# A nanobody against thiazole synthase

Target, bacterial thiazole synthase: MWEVGDRQLTSRFFLGTANYPSLDILQQAIQEAHAEVITVSLKRQHPSGKGGQKFWDILRAVGCHLLPNTAGCRTADDAMTMAEYARELFQTSWIKLEVIGDEDTLQPDPFELVKAAEVLIAKGFYVFPYCTEDLVLCQRLVECGCQVLMPWASPIGSGRGLLNLYHLQTLRSRFSNTTIIIDAGIGRPSHAALAMELGFDAVLLNTAVAQAQYPVKMAQAFRNAIVAGRIGYEAGIIHEKTMAYPSTPLLDTPFWQATIQQHKV

Starting nanobody: QVQLVESGGGMVQPGGSLRLSCAASGFTFSEYRMSWVRRAPGKGPEWVSYINKSSSSILYADSVKGRFTISRDNAKNTLYLQMNSLKPEDTALYYCARFDVKYQRYSYWGQGTQVTVSS

Structure prediction before any mutation:
């Protein structure tokens, strides 16, 4: 059990809804993930079309908290406008704030992002800023009132996992009271497990499930990896060492020395 | 007990000025971001202005930019709104609101002070 805003969650698996082979597979993946939060995009999920009606039916049926995004926005003004429309359409103050700074990498524009975040927060939005792992940027987002950071792990859709591990761990250490959700670039269950083992609060992923050969089975795999990684973090991961330490003493070692050494495992 | 008490409202003609005050008590005022919010007759709340803890970040709704000035005095636990060049559309009940950073919403409000702008 953990919380984000005024919501109590049991799942640490946030799921994107884009680019599934079918809406039925999307629904099954959400259910198998045990997801409690799903992202929705205004630019790709139009509610008035025939496919849009089925999508809305799925949203109602799964009962997840919705996290609308400002995907595709390139300025703070566009993002703020889209956020206002999303709040009305989806009836939530939650917003995943994206402001694109580079078309090729989809790297967020740090200046426009901070500008939009501060205004949306003042207007009562609960902001989930999609950002990089840059320490200075994240500090500015926290200073403007963000209670959540969503740093990318690696470029969207790349599947490279936690590429700048030093920077991500620095964020965790520096912002110990901030919710940190690893977003973008998660490609396999072991990446999500690692994010959880490092003490990040959740992972958001889309492509690694939606584009898997068997998306529903992949959702199951990610759910289990996320749970295992989080339990490992809570149990206390041992310190890495440069050389081997015996977990059980040699035969000529007294029994009470062996007991002491086993507690180190 | 959290208390926010607004004052300084009244009737003015268009083009006039008013200065609103909000006396805060029951919490550490300097630790909280604050806003002014207004409610015109028959309408929902409209955010007017925001100020952070140190006054280093100040925001205004487009409808009041250049006419209203928010400020705070952390030593006196008081929030202010200087309203100049008032228009009839500024007629509303004005509330002082305490921002709850954890939930990113305004959780505590005063009773409001009425501002009426009419010719």
């Amino acid at each position: 059990m953990w919380e984000v805003g005024d919501r109590q969650l049991t799942s640490r698996f946030f799921l994107g809804t884009a680019n599934y082979p079918s809406l039925d597979i999307l629904q099954q993946a959400i259910q198998e993930a045990h997801a409690e939060v799903i992202t929705v995009s205004l630019k790709r999920q139009h509610p008035s079309g025939k496919g849009g009606q089925k999508f809305w039916d799925i949203l109602r049926a799964v009962g997840c908290h919705l996290l609308p995004n400002t995907a595709g926005c390139r300025t703070a003004d566009d993002a703020m406008t889209m956020a206002e429309y999303a709040r009305e359409l989806f009836q939530t103050s939650w917003i995943k704030l994206e402001v694109i700074g580079d078309e090729d990498t989809l790297q967020p524009d740090p200046f426009e992002l901070v500008k939009a975040a501060e205004v949306l927060i003042a207007k009562g939005f609960y902001v989930f800023p999609y950002c990089t792992e840059d320490l200075v940027l994240c500090q500015r987002l926290v200073e403007c009132g963000c209670q959540v950071l969503m740093p990318w792990a690696s470029p969207i859709g790349s599947g490279r996992g936690l590429l700048n591990l030093y920077h991500l761990q620095t964020l965790r250490s520096r912002f110990s009271n901030t919710t940190i959700i690893i977003d973008a670039g998660i490609g396999r269950p072991s990446h999500a497990a690692l994010a959880m083992e490092l003490g990040f609060d959740a992972v958001l992923l889309n492509t690694a499930v939606a584009q898997a050969q068997y998306p529903v089975k992949m959702a199951q795999a990610f759910r289990n990896a996320i749970v295992a990684g989080r339990i490992g973090y809570e149990a206390g991961i041992i310190h890495e060492k440069t050389m081997a330490y015996p977990s059980t003493p040699l035969l000529d070692t007294p029994f009470w020395q062996a007991t002491i050494q086993q507690h180190k495992v | 007990q959290v208390q926010l008490v607004e004052s300084g409202g009244g009737m003015v003609q268009p083009g006039g000025s008013l200065r609103l005050s909000c006396a805060a008590s029951g919490f550490t005022f300097s630790e909280y971001r604050m806003s002014w919010v207004r409610r015109a007759p028959g309408k929902g709340p409209e955010w007017v202005s925001y100020i952070n803890k140190s006054s280093s970040s100040i925001l205004y709704a487009d409808s009041v930019k250049g006419r209203f000035t928010i400020s705070r005095d952390n030593a006196k636990n008081t929030l202010y709104l200087q309203m100049n060049s008032l228009k009839p559309e500024d007629t509303a009940l004005y509330y002082c609101a305490r921002f709850d950073v954890k939930y990113q919403r305004y959780s505590y409000w005063g009773q409001g002070t009425q501002v009426t702008v009419s010719s």

The site comprised a helical face on the target (E118 to K123), the adjoining G124 to Y126, a stretch from E143 to Q147, and an acidic N-terminal patch around E3, G5 and D6. The binder's CDR2 and framework W47 lay against the helix, its R33 in CDR1 hydrogen-bonded to the backbone of target E143 and C144, and CDR3 reached across the site. Numbering is sequential along each chain and follows no antibody scheme.

All structures and outcomes were computed predictions, and none was measured. Each candidate was compared with the parent, the best design at that point, and its changes were carried forward only where stated.

## CDR3, the acidic patch and target I121

Were the binder to take on K102->S and R105->I, the predicted result would be a large loss of binding. In the parent, R105 formed a salt bridge with target D6, while K102 grazed target E3 and nearby residues. The candidate could not be placed reliably. Removing two positive charges beside an acidic patch was a plausible cause, though their effects could not be separated.

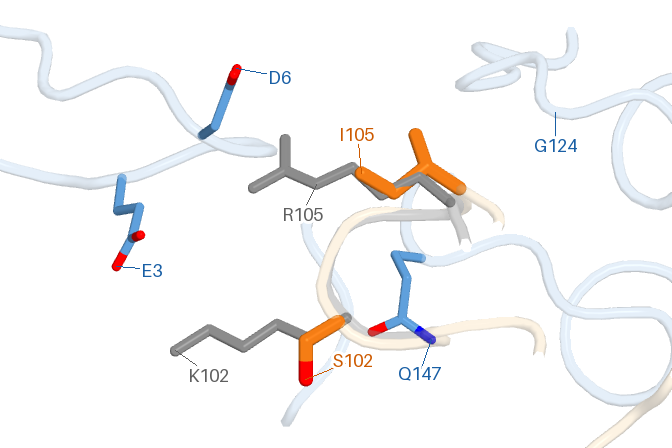
K102->S and R105->I near target E3 and D6, with old side chains gray, new ones orange and target residues blue. Throughout, dashed lines are the polar contacts of just the one model drawn; the discussion ignores those that don't recur across predictions.

Swapped into the parent, F99->R severely impaired modelled binding. The phenyl ring had rested on target I121, and with arginine no dependable pose emerged. A charged group was probably a poor partner for this hydrocarbon side chain.

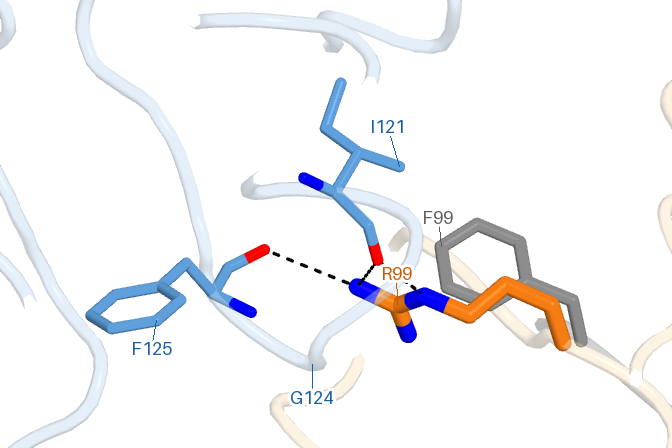
F99->R beside target I121, G124 and F125.

Once F99->L was in place, the binder was predicted to bind more tightly, and this candidate became the parent. Leucine only brushed target I121, and binder R33 lost its hydrogen bond to the backbone of target C144. The position stayed nonpolar, but the contacts did not explain the gain.

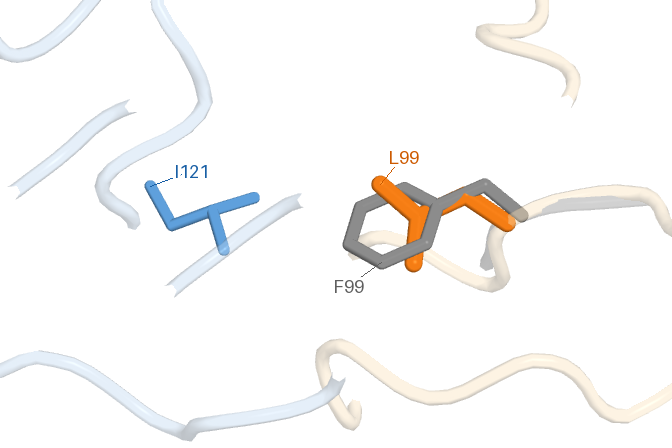
F99->L beside target I121.

The candidate with K102->A and R105->Y seemed, by computation, to bind far less strongly than the parent. In this parent both positions formed salt bridges, K102 with target E3 and R105 with target D6. Neither replacement could supply a positive charge, which may explain why the complex became uncertain.

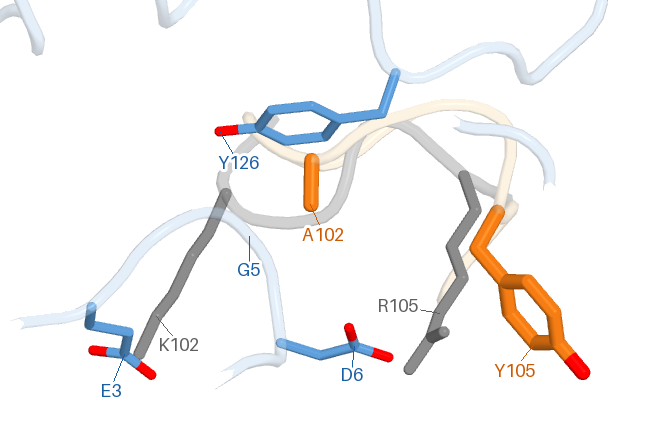
K102->A and R105->Y, laid onto the parent's pose near target E3, D6 and Y126.

Making Y103->K and Q104->H resulted in a predicted loss of binding. Y103 had lain against target G5 and D6, whereas lysine found no steady partner. Q104 had touched target I121, Y126 and Q147 and hydrogen-bonded to the G145 backbone; histidine kept only Y126. The salt bridges of binder K102 and R105 also vanished, suggesting a disturbance along the loop.

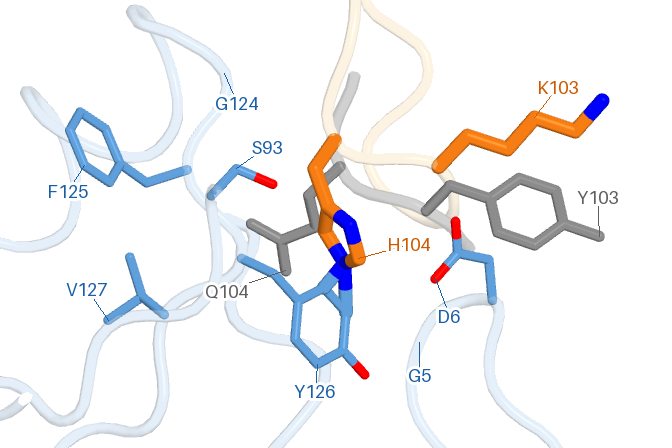
Y103->K and Q104->H near target G5, D6 and Y126.

Introduced together, V101->L and Q104->L boosted computed binding, and both were carried forward. L104 retained the packing against target I121, Y126 and Q147 without glutamine's hydrogen bond. L101 only skimmed target G145 and Q147, where valine had pressed on Q147, and binder R33 regained its bond to target C144. A nonpolar residue may have suited the surface around target I121 better, although neither change was tested alone.

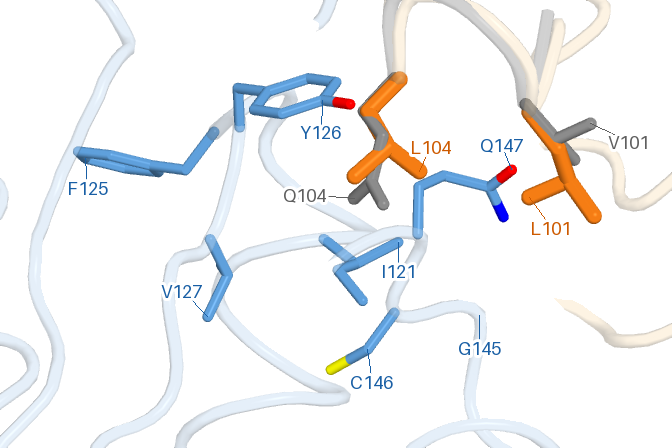
V101->L and Q104->L among target I121, Y126, G145 and Q147.

## The binder's tyrosines and basic residues

With Y50->V and Y103->K installed, the binder was expected to bind much more loosely. Y50 had covered target A122, and Y103 target G5 and D6. No reliable arrangement remained, perhaps because two separate parts of the interface had each lost a broad aromatic surface.

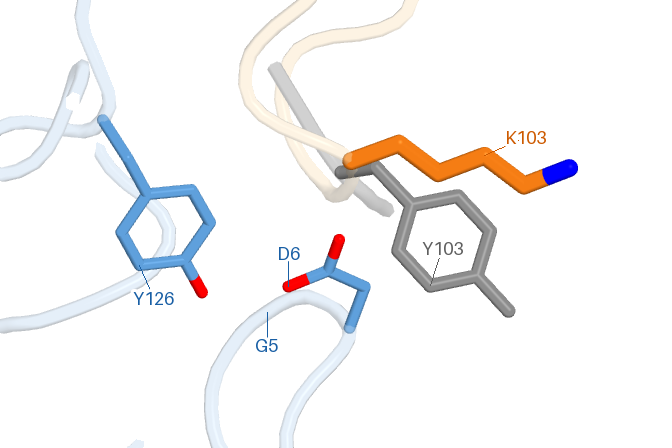
Y103->K, laid onto the parent's pose near target G5, D6 and Y126.

The pairing of K102->Y and R105->N appeared in the prediction to bind far more weakly than the parent. K102 had made only glancing contacts, but R105 had both packed against target D6 and paired with its charge. With two neutral replacements the binder's position was again unresolved.

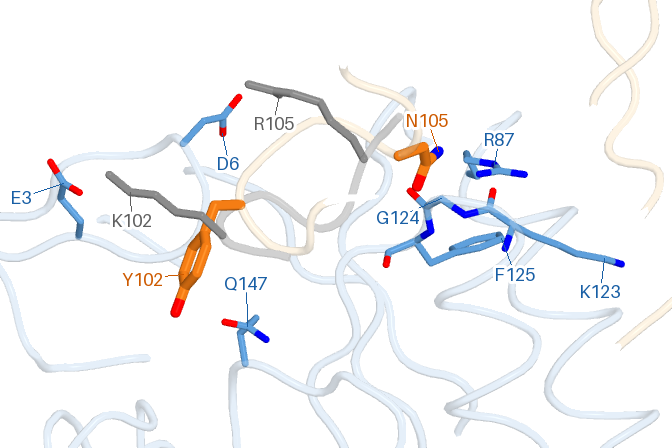
K102->Y and R105->N, laid onto the parent's pose near target E3, D6 and Q147.

Were R105->L made alone, a large loss of binding would be expected. This candidate lacked a convincing pose even with K102 intact. Leucine could offer hydrocarbon packing but no salt bridge to target D6, so arginine's charge and reach probably mattered in their own right.

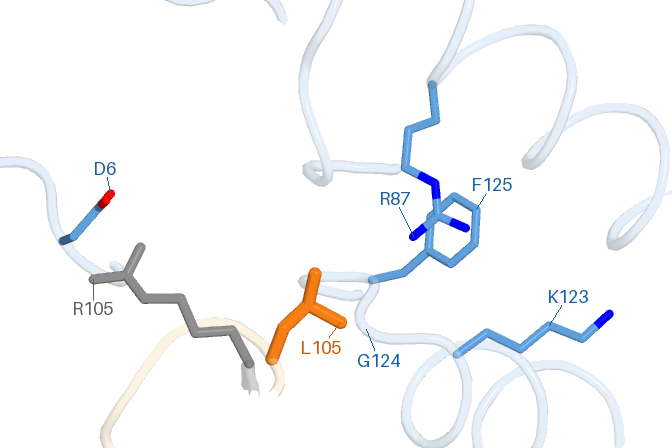
R105->L, laid onto the parent's pose near target D6, K123 and G124.

## The surface from target I121 to Y126

Swapped into the parent, K53->D and L104->V improved predicted binding, giving a new parent. Valine kept target I121 and Y126, gave up Q147, and added G124 and F125, while binder L101 settled against target G145. Binder position 53 had no steady contact before or after. A closer fit of the compact valine was a reasonable inference, but the charge reversal at 53 could also have contributed.

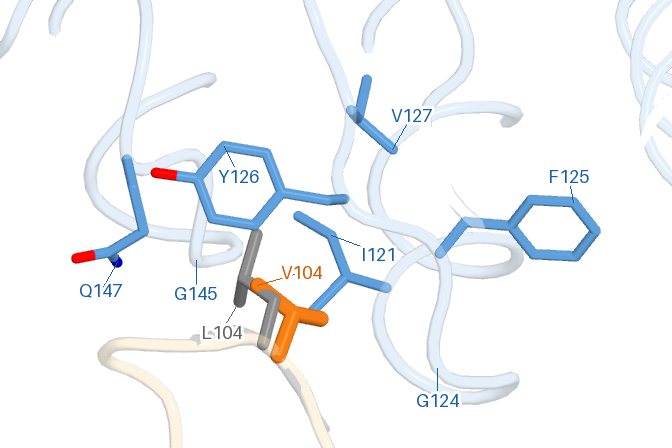
L104->V among target I121, G124, F125 and Y126.

Once R105->N and Y106->T were introduced, the modelled binder held the target far more loosely and could not be positioned with confidence. Besides the salt bridge from R105 to target D6, the parent had used Y106 to pack on target A122 and hydrogen-bond to its backbone. Since replacing arginine alone had already been costly, the tyrosine's share remained unknown.

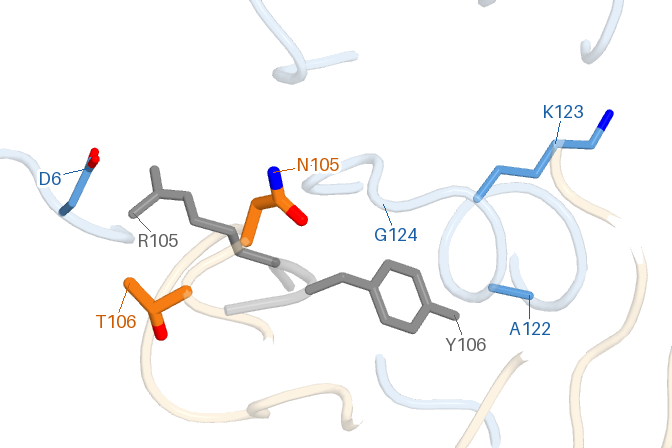
R105->N and Y106->T, laid onto the parent's pose near target D6 and A122.

The candidate carrying K102->A and V104->H seemed in the model to bind much less strongly. Histidine lost target G124 but added C146 and Q147, and hydrogen-bonded to the backbone of F125 and G145. Alanine lost lysine's faint contact with target E3. These contacts did not explain so large a fall; the missing charge or the cost of burying a polar ring might have.

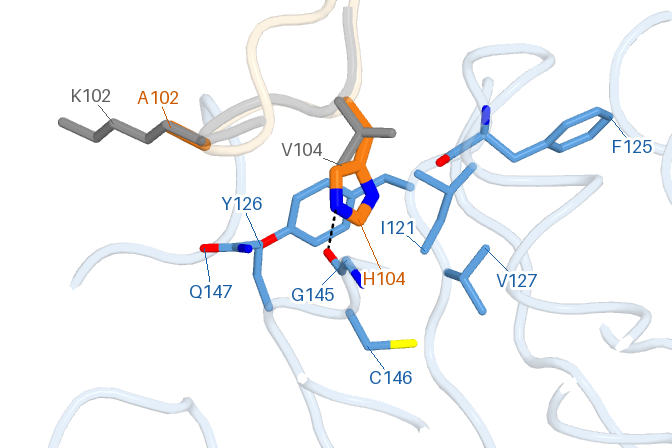
K102->A and V104->H, with target I121, F125, Y126 and G145.

Taking on V104->Y alone brought a large predicted loss of binding. Valine had nestled against target I121 and G124 to Y126, whereas tyrosine yielded no trustworthy pose. Its long, rigid ring was probably too bulky for a space that had accepted leucine and valine.

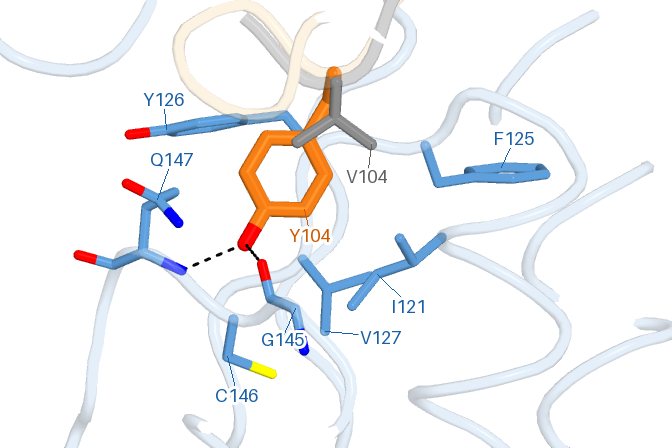
V104->Y beside target I121, F125 and Y126.

## The helical face and its neighbours

Placed in the parent, L59->R and Y103->R sharply impaired computed binding. L59 had leaned on target E118 and V119, and Y103 on target G5 and D6. Although each position had an acidic neighbour, the arginines produced no well-defined complex, suggesting that opposite charge could not simply replace packing.

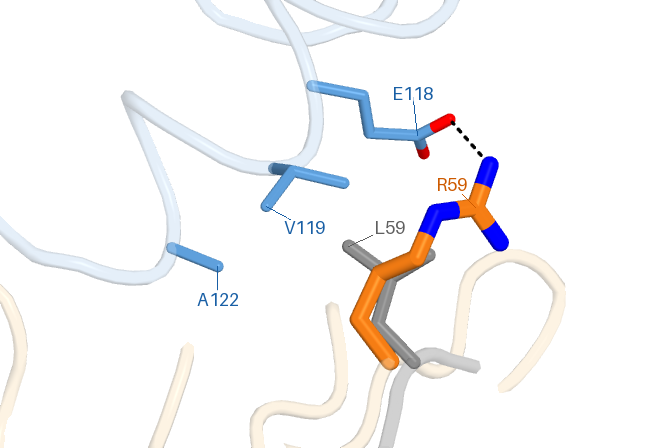
L59->R beside target E118, V119 and A122.

After L59->Q and V104->I, the binder was predicted to bind more loosely. Glutamine kept target V119 but lost E118, while isoleucine preserved valine's contacts and added target Q147. Reduced packing on the helix was one possible cause, and crowding by isoleucine's extra carbon another.

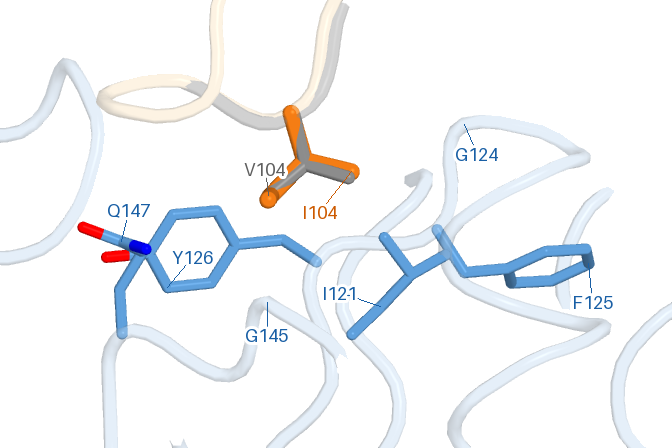
V104->I among target I121, F125, Y126 and Q147.

The combination of S57->K and L99->K appeared, as modelled, to bind far less strongly, and its placement was uncertain. S57 had hydrogen-bonded to target E118, and L99 had lightly touched target I121. Lysine may have been too long for the first role and, like arginine earlier, too polar for the second.

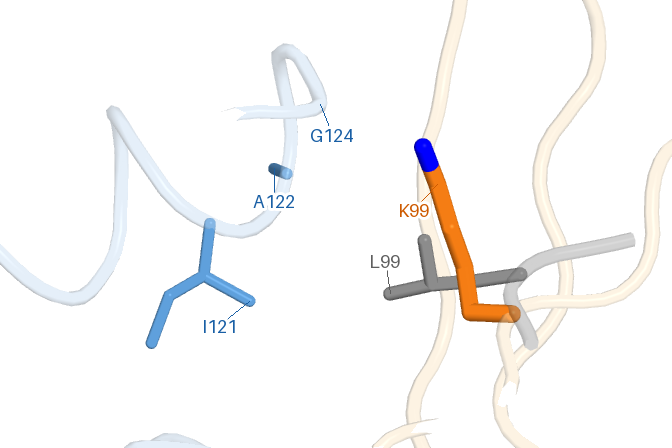
L99->K near target I121, A122 and G124.

Were the binder given Y103->K and V104->N, the computed result would be a large loss of binding. Lysine still touched target D6 but lost G5. Asparagine gained a hydrogen bond to the backbone of target F125 and lost contact with G124. As with histidine at 104, new hydrogen bonding apparently did not offset the costs of the pair.

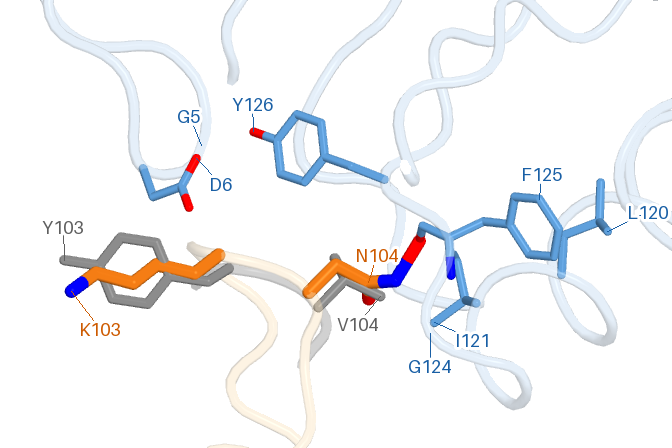
Y103->K and V104->N near target G5, D6, G124 and F125.

## The interface as a whole

The best design carried K53->D, F99->L, V101->L and Q104->V, the last by way of leucine. It was predicted to bind far better than the start, with a confidently modelled interface.

Its sequence: QVQLVESGGGMVQPGGSLRLSCAASGFTFSEYRMSWVRRAPGKGPEWVSYINDSSSSILYADSVKGRFTISRDNAKNTLYLQMNSLKPEDTALYYCARLDLKYVRYSYWGQGTQVTVSS

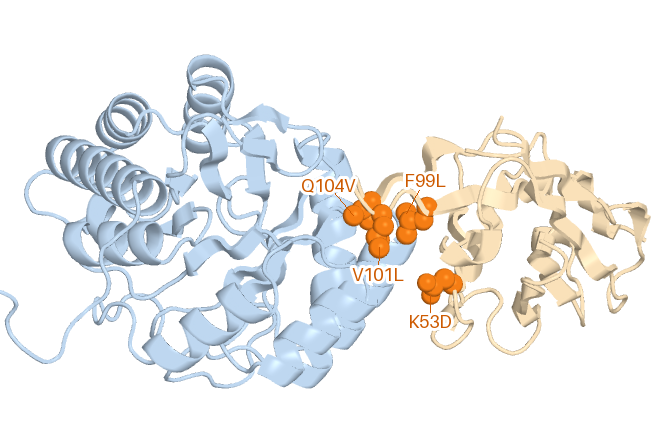
The final complex, with the target pale blue, the binder pale orange and side chains that differ from the start as orange spheres.

The predictions favored a binder with arginine at 105, paired with target D6, and a compact nonpolar residue at 104 against target I121 and G124 to Y126. At binder position 99 they preferred leucine to phenylalanine.

They also favored keeping binder K102 near target E3, Y103 over G5 and D6, Y50 and Y106 on A122, and S57 and L59 beside E118, although these positions were changed only in pairs. Binder R33 and W47 made contacts in both the starting and the best design but were never varied.

The changes to avoid, by these predictions, were a neutral residue at 105, a positive charge at 99 and a bulky ring at 104. Paired changes also argued against polar residues at 104 and against trading the packing of L59 or Y103 for extra positive charge.